# A nanobody against a GIY-YIG nuclease family protein

The starting design is a 113-residue nanobody set against a largely helical face of its target, a GIY-YIG nuclease family protein from a Candidatus Bathyarchaeota archaeon. All structures and outcomes here are computed predictions, untested by experiment.

Target: MSEQKIWRLKTLKGVYVLVIQLSKNAEIRVGALGKLPLNKGTHLYVGSAQNGLEKRVERHFIREKRRFWHIDYLLENPATRIVTVFYKKAPKTSECVIAEAIGKRGEAVAGFGCSDCRCRSHLFRIDDYAFLRGFMNESQ

Starting design: DVQLVESGGGLVQPGGSLRLSCAASESDFSIYYIAWYRQGPGEQRELVAVISDGGRTSYADSVKGRFTISRDNAKNMVYLLMSNLRPEDTAVYYCNRPAFGPWGQGTQVTVSS

Modelled complex:
């Protein structure tokens, strides 16, 4: 029982989308990308985890932490709030597939989260994310 | 799946204190991030505080400086110490894993004179 739960937590591979509300316009400093202006509103961030999807998603709920990914710089801003999370058991290659699908409906923040891939972005400003319910699980 | 049970709610006067408890039915509680959420009458559920498996914490602005989340892994417990309570803190309080868990029944906190 408990060993199986530990195993699932440590080894679950998947992709996720953070639904982030930015309550006011912001300018954030994002590592090598420099300063990025972001408009208030709903943003979607697409990420993945190779070892422990649930723990990776949980980490995003701690605001004060070592900044490692571009998303860490955004989420340290107190004007951000994670509203909900979508997730799916899937290989890492699904990350860019999902980002591309979101990109057809939203406005990309160019280069965000893309150091290791060919996608245009992993962060998007978008008004309506309900379409994700068609192919991802929503946390609640 | 991990089942979490909330307790410790009650009626307190403004300015009072209360400690909520979050208990797990499973012995491997120490590997989880645990969050407290609350839902007031007619309101959406909001994140109040989070504690990581390593003890790092994060708080909503509305409670920062008044609430303290902590954990005791030897007892498989997470606590929310609420101080200087205000009427707007009145809510049902839930503990859960951020993003990943079924909601329990919660524990009612009522701040009223």
């Amino acid at each position: 029982m408990s060993e199986q739960k530990i195993w699932r937590l440590k080894t679950l591979k998947g992709v996720y989308v953070l639904v982030i509300q930015l309550s006011k316009n912001a300018e954030i400093r994002v590592g090598a990308l420099g300063k990025l202006p972001l408009n208030k509103g709903t943003h979607l961030y697409v990420g993945s985890a190779q070892n422990g999807l649930e723990k990776r998603v949980e980490r995003h709920f701690i605001r004060e932490k070592r900044r490692f990914w571009h998303i860490d710089y955004l989420l340290e801003n107190p004007a951000t709030r994670i509203v909900t999370v979508f997730y799916k058991k899937a290989p890492k290659t699904s990350e860019c597939v999902i980002a591309e699908a979101i990109g057809k409906r939203g406005e990309a923040v160019a280069g965000f989260g893309c150091s290791d891939c060919r996608c245009r972005s992993h962060l998007f400003r978008i008004d309506d994310y309900a379409f994700l319910r068609g192919f991802m699980n929503e946390s609640q | 799946d991990v089942q979490l049970v909330e307790s410790g709610g009650g009626l307190v006067q403004p300015g009072g204190s209360l400690r909520l408890s979050c208990a797990a039915s499973e012995s491997d509680f120490s590997i989880y991030y645990i969050a407290w959420y609350r839902q007031g009458p007619g309101e959406q559920r909001e994140l109040v505080a989070v504690i990581s498996d390593g003890g790092r914490t994060s708080y909503a602005d509305s409670v920062k400086g008044r609430f303290t989340i902590s954990r005791d892994n030897a007892k498989n417990m997470v606590y929310l110490l609420m101080s200087n309570l205000r009427p707007e803190d009145t809510a049902v309080y839930y503990c859960n894993r951020p993003a990943f868990g079924p909601w329990g029944q919660g524990t009612q906190v009522t701040v009223s004179s």

Numbering runs sequentially along each chain, and changes are always in the binder.

In CDR3, P98 and A99 rest against target F61, F100 lies among target E54, V57, E58 and Y87, and R97 forms salt bridges with target E54 and E58. CDR1's Y33 covers target K55, E58, R59 and I62, while CDR2's D53 pairs with target K55.

## CDR3 and neighbouring loops

Q: What comes of round 1, P to S at position 98 and F to I at position 100?

A: The pair is predicted to destabilize the complex greatly. P98 met target F61 and F100 reached target V57 and Y87, but the variant cannot be placed reliably. Lost hydrophobic contact is a plausible cause.

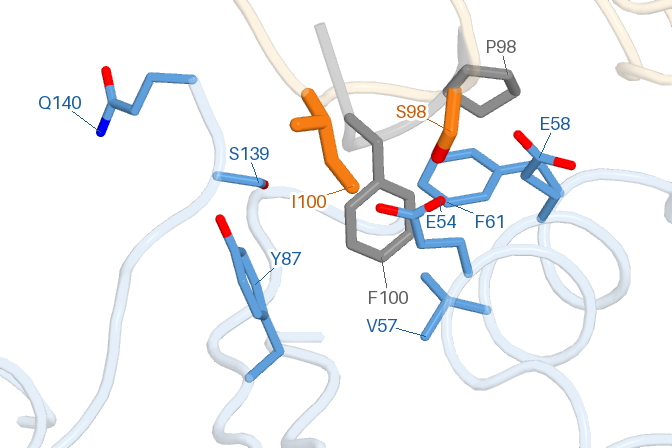
Binder S98 and I100 overlaid on the earlier pose near target V57, F61 and Y87, with old side chains gray, new ones orange and target residues blue. Throughout, dashed lines are the polar contacts of just the one model drawn; only those that persist from model to model count as bonds in the text.

Q: How does round 2 fare, with D to L at position 28 and P to L at position 98?

A: The modelled interaction gets far weaker, with no dependable placement. D28 had no lasting contact, so suspicion falls on losing the rigid proline beside target F61.

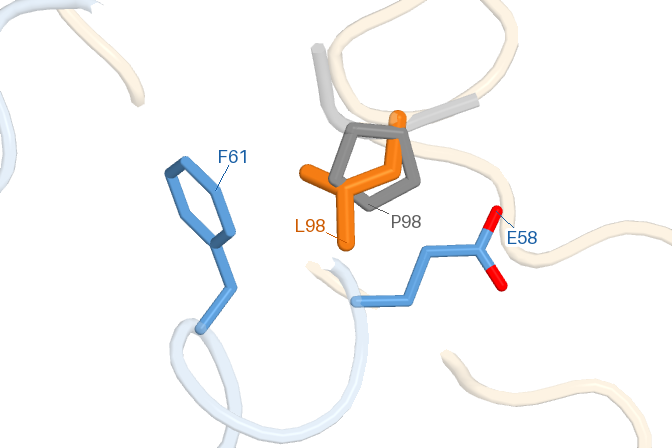
P to L at position 98, near target E58 and F61.

Q: What about round 3, S to N at position 52 and A to F at position 99?

A: This is expected to be a much weaker binder. S52 touched target I62, and A99 target F61 and V85. Phenylalanine may be too bulky here, though the variant's placement is uncertain.

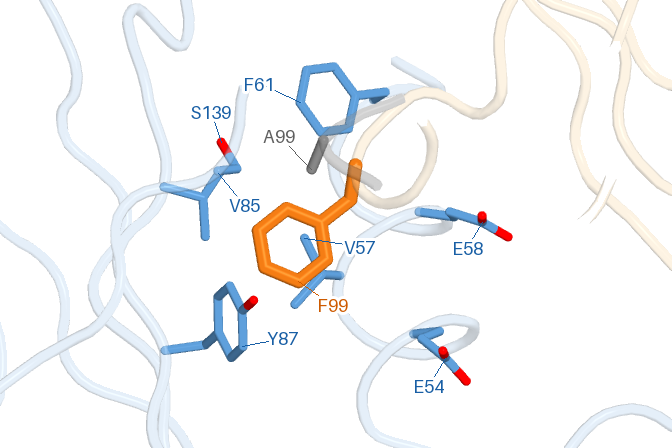
A to F at position 99, near target F61 and V85.

## CDR1 and its surroundings

Q: Round 4 combines D to P at position 28, I to Y at position 31, Y to L at position 33 and I to M at position 34. What follows?

A: The set is predicted to strengthen binding and becomes the running best. P28 gains contact with target M1 and K5. Where I31 only grazed target K55, Y31 makes a backbone hydrogen bond to it and reaches target M1, I6 and L9. L33 keeps target E58 and I62, adding a backbone hydrogen bond to the former, while M34 makes no lasting contact.

Elsewhere, binder Q44 bonds to target R81, and binder R56 replaces V50 and S52 against target I62. Covering the target's N-terminal helix may help, but no single change can be credited.

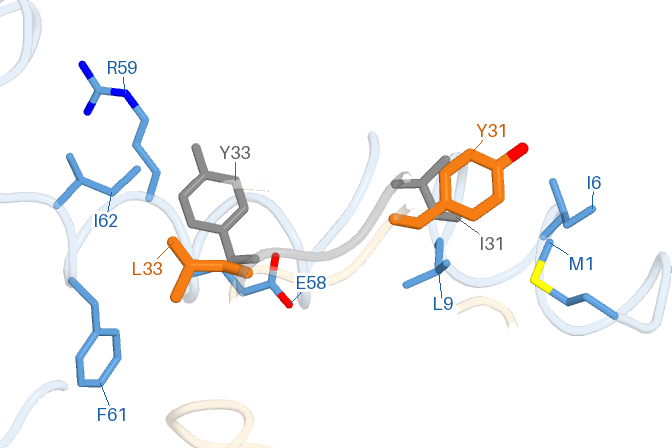
The changes to binder Y31 and L33, with target M1, I6, L9, E58 and I62.

Q: Where does round 5 lead, with P to S at position 28 and D to F at position 53?

A: It is predicted to be very damaging. S28 gives up target M1 and K5 and merely brushes target K10, while F53 loses the salt bridge to target K55. Either loss could matter.

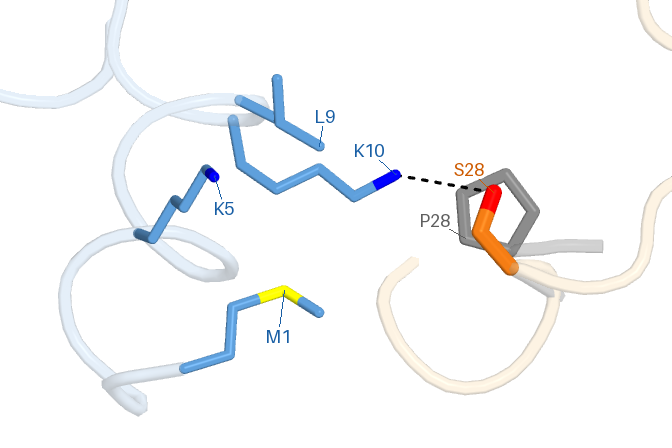
P to S at position 28, near target M1, K5 and K10.

Q: Round 6 brings Y to E at position 31, L to V at position 33, V to I at position 50 and G to I at position 101. What happens?

A: Predicted binding weakens sharply, and no trustworthy arrangement emerges. V50 and G101 hardly met the target, so likelier causes are a charge beside target I6 and L9 or a shorter side chain at target I62.

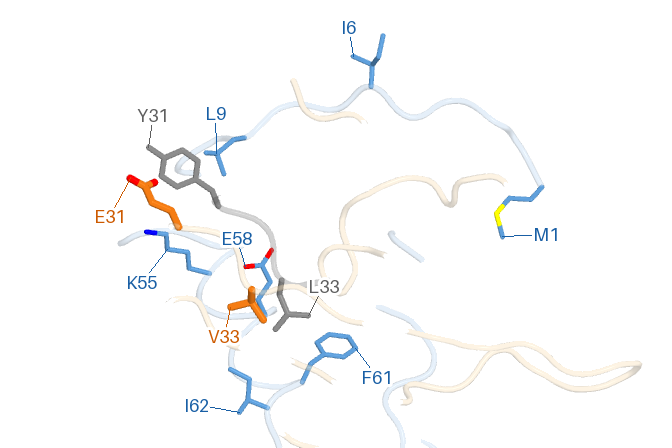
The changes to binder E31 and V33, with target I6, L9, E58 and I62.

Q: And round 7, with S to A at position 27, Y to V at position 31, S to P at position 52 and R to K at position 97?

A: The modelled interaction gets much weaker. The binder shifts, V31 loses the tyrosine's contacts, and K97 bridges to target E54 but not E58. Binder D53 also parts from target K55. Positions 27 and 52 stay peripheral, and a new salt bridge from binder R56 to target E64 apparently cannot compensate.

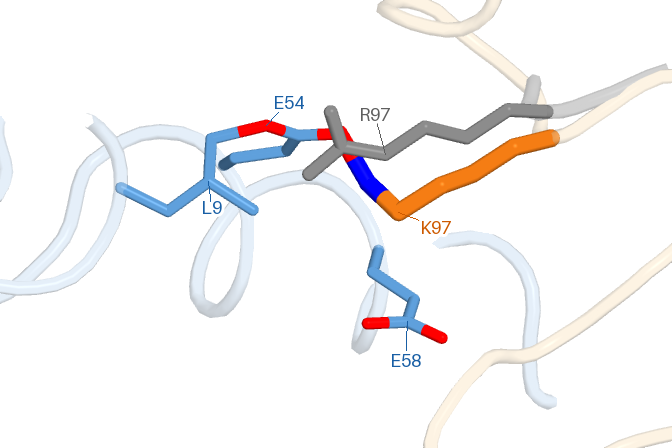
R to K at position 97, near target E54 and E58.

## CDR3 and the interface edges

Q: What does round 8 do, with S to G at position 27, P to D at position 28, A to G at position 99 and F to N at position 100?

A: It is predicted to destabilize the complex severely, leaving the binder's position unclear. S27 was uninvolved, but the other three supplied nonpolar contact that their replacements probably cannot.

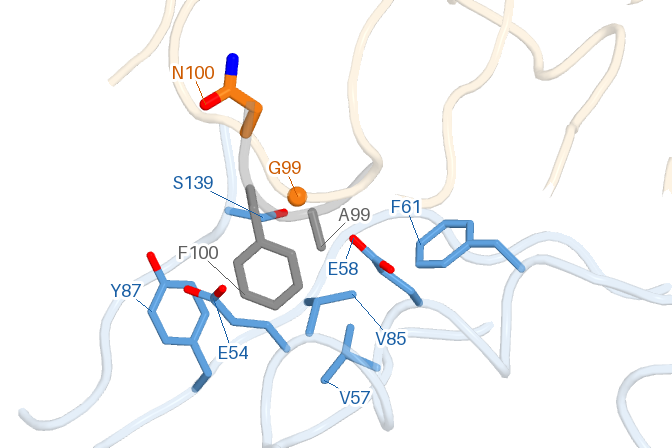
Binder G99 and N100 overlaid on the earlier pose, near target V57, F61, V85 and Y87.

Q: How about round 9, V to I at position 50 and F to D at position 100?

A: A far weaker binder is expected, with no reliable placement. V50 only skimmed the target, whereas aspartate at 100 would replace an aromatic ring with a negative charge near target E54, probably repelling it.

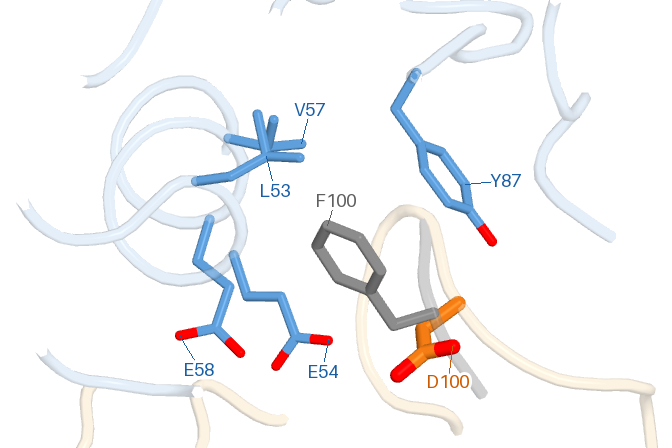
F to D at position 100, overlaid on the earlier pose near target E54, V57 and Y87.

Q: Round 10 pairs G to D at position 54 with P to Q at position 102. What results?

A: The pair is predicted to be advantageous and joins the running best. Neither old residue held the target; D54 still does not, and Q102 just brushes target Q140. The benefit may be indirect: binder P28 gains target I6 and binder Y31 gains target K10 and K55, although binder R56 leaves target I62.

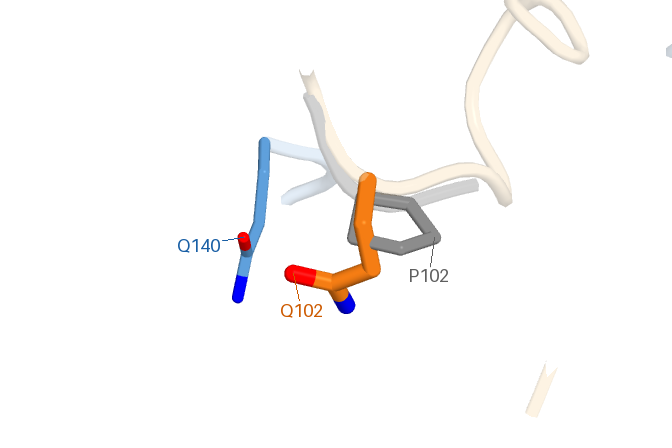
P to Q at position 102, near target Q140.

Q: What of round 11, L to I at position 33 and P to G at position 98?

A: These changes are predicted to weaken binding greatly, and the new contacts are uncertain. Glycine may loosen the loop at target F61, and isoleucine's branching may fit target E58 and I62 less well.

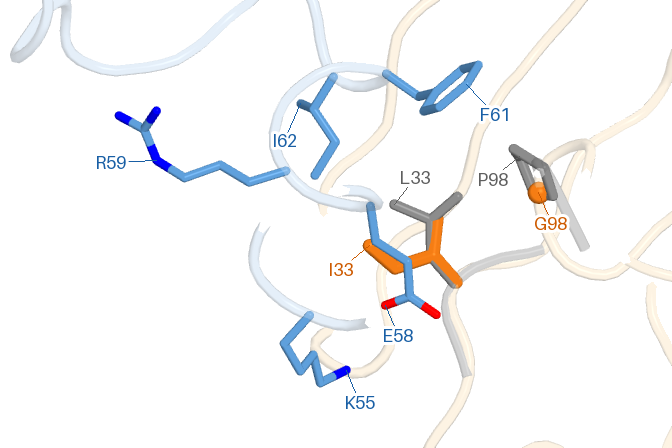
Binder I33 and G98 overlaid on the earlier pose, near target E58, F61 and I62.

## Around CDR1 and CDR2

Q: Round 12 makes Y to N at position 32, D to S at position 53, Y to F at position 59 and Q to W at position 102. How does it fare?

A: The set is predicted to be highly damaging and yields no credible arrangement. Three of the old residues made only glancing contact, so losing D53's salt bridge to target K55 is one reasonable explanation.

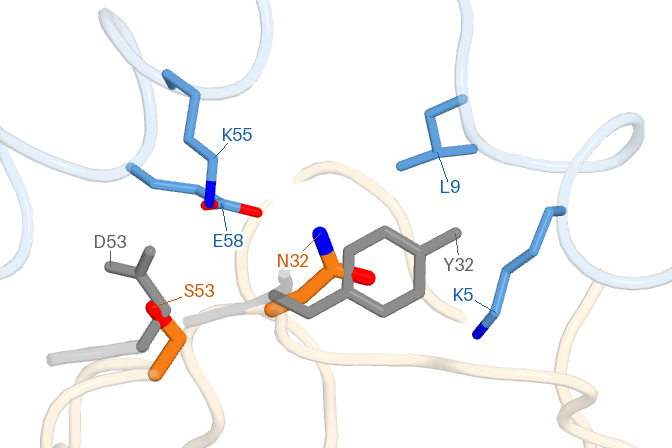
The changes to binder N32 and S53, with target K5, L9, K55 and E58.

Q: What follows in round 13 from S to L at position 58 and Y to E at position 59?

A: The modelled complex is strongly destabilized, its geometry unresolved. Leucine lacks the hydroxyl with which S58 probably bonded to the backbone of target R63, a residue that binder Y59 only grazed.

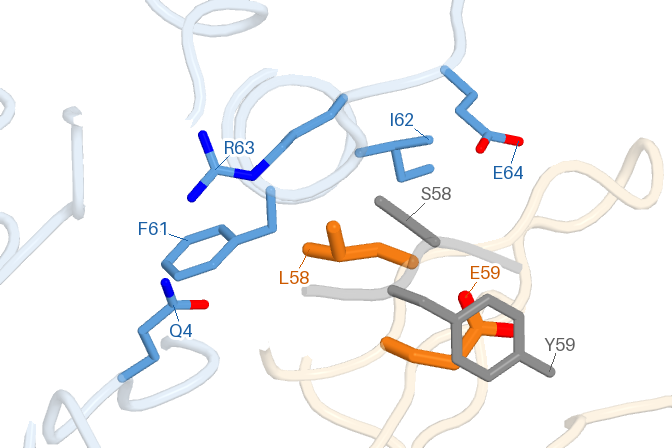
The changes to binder L58 and E59, with target I62, R63 and E64.

Q: How does round 14 turn out, with S to T at position 30 and Y to F at position 32?

A: The modelled interaction gets weaker. Position 30 stays out of contact, and F32 keeps light touches on target L9 and E58 while losing one on target K5. These small differences do not clearly explain the result.

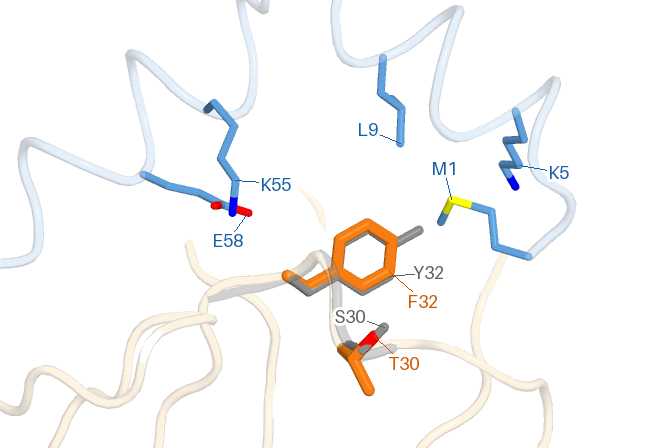
The changes to binder T30 and F32, with target K5, L9 and E58.

Q: Round 15 has P to L at position 28 and A to F at position 99. What is the effect?

A: Binding is predicted to weaken markedly. L28 keeps target I6 but loses K5. F99 extends beyond target V85 to F61, I82, T84 and S139, yet binder Y31 loses packing against target L9 and K55, and binder Q44 releases target R81. The larger ring may gain local contact at the expense of overall fit.

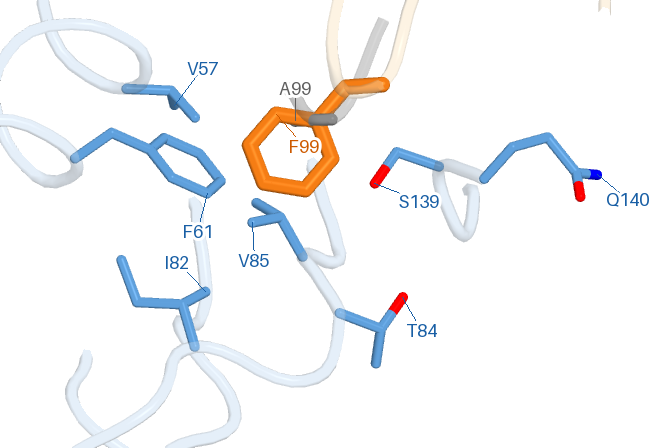
A to F at position 99, among target F61, I82, T84, V85 and S139.

Q: What about round 16, with L to F at position 33, S to K at position 58, Y to W at position 59 and R to K at position 97?

A: This is expected to be a much weaker binder, and it cannot be positioned with confidence. The old residues bonded to target E54, E58 and R63, so several anchors may be disturbed together.

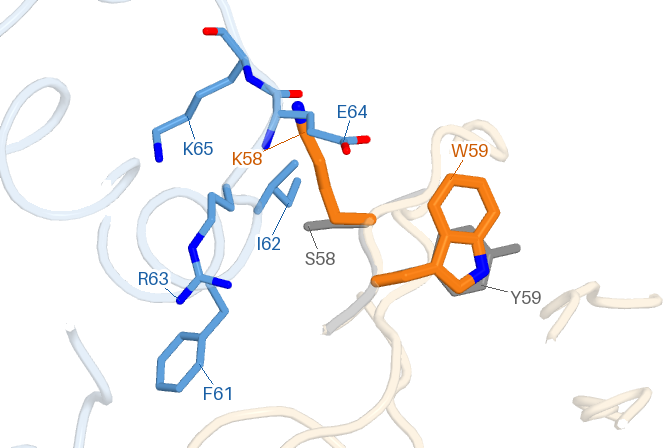
Binder K58 and W59 overlaid on the earlier pose, near target I62, R63 and E64.

Q: What does round 17 bring, with S to H at position 30 and T to I at position 57?

A: The pair is predicted to stabilize the complex and is kept in the running best. H30 gains a light touch on target I6, I57 skims target E64 as threonine did, and binder S58 loses contact with target I62. The contacts leave the improvement unexplained.

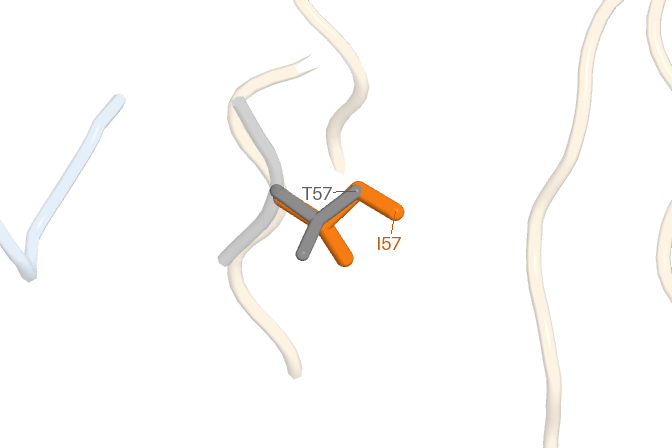
T to I at position 57, with no target residue close enough to draw.

## The whole interface

The best design carries the changes from rounds 4, 10 and 17 and is expected to be a far stronger binder than the start.

Final design: DVQLVESGGGLVQPGGSLRLSCAASESPFHYYLMAWYRQGPGEQRELVAVISDDGRISYADSVKGRFTISRDNAKNMVYLLMSNLRPEDTAVYYCNRPAFGQWGQGTQVTVSS

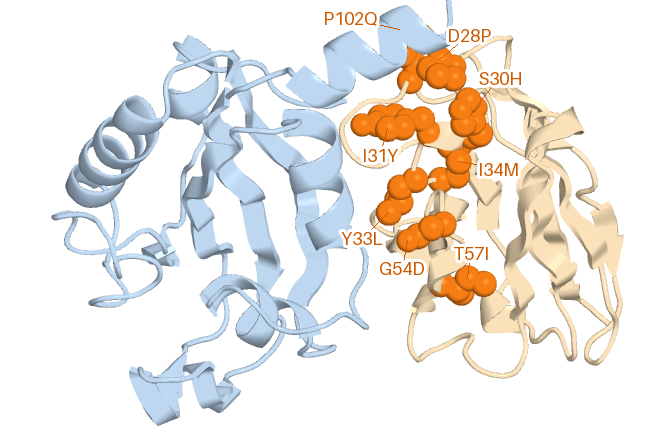
The final complex, with the target pale blue, the binder pale orange and side chains that differ from the start as orange spheres.

The predictions favor a CDR3 with proline at 98 and a small alanine at 99 against target F61, phenylalanine at 100 beside target V57 and Y87, and arginine at 97 spanning target E54 and E58. In CDR1 they favor proline at 28 and tyrosine at 31 along the target's N-terminal helix, with leucine at 33 against target E58 and I62. Polar links surround these: binder D53 to target K55, binder S58 to target R63, binder K64 to target E64, binder Q44 to target R81, and binder W103 to target Q140.

Because every round combines changes, preferences at single positions remain inferences. With that caution, the predictions argue against replacing P98, adding bulk at 99, putting polar residues at 100, shrinking Y31, or giving up the salt bridges and hydrogen bond at binder positions 53, 97 and 58.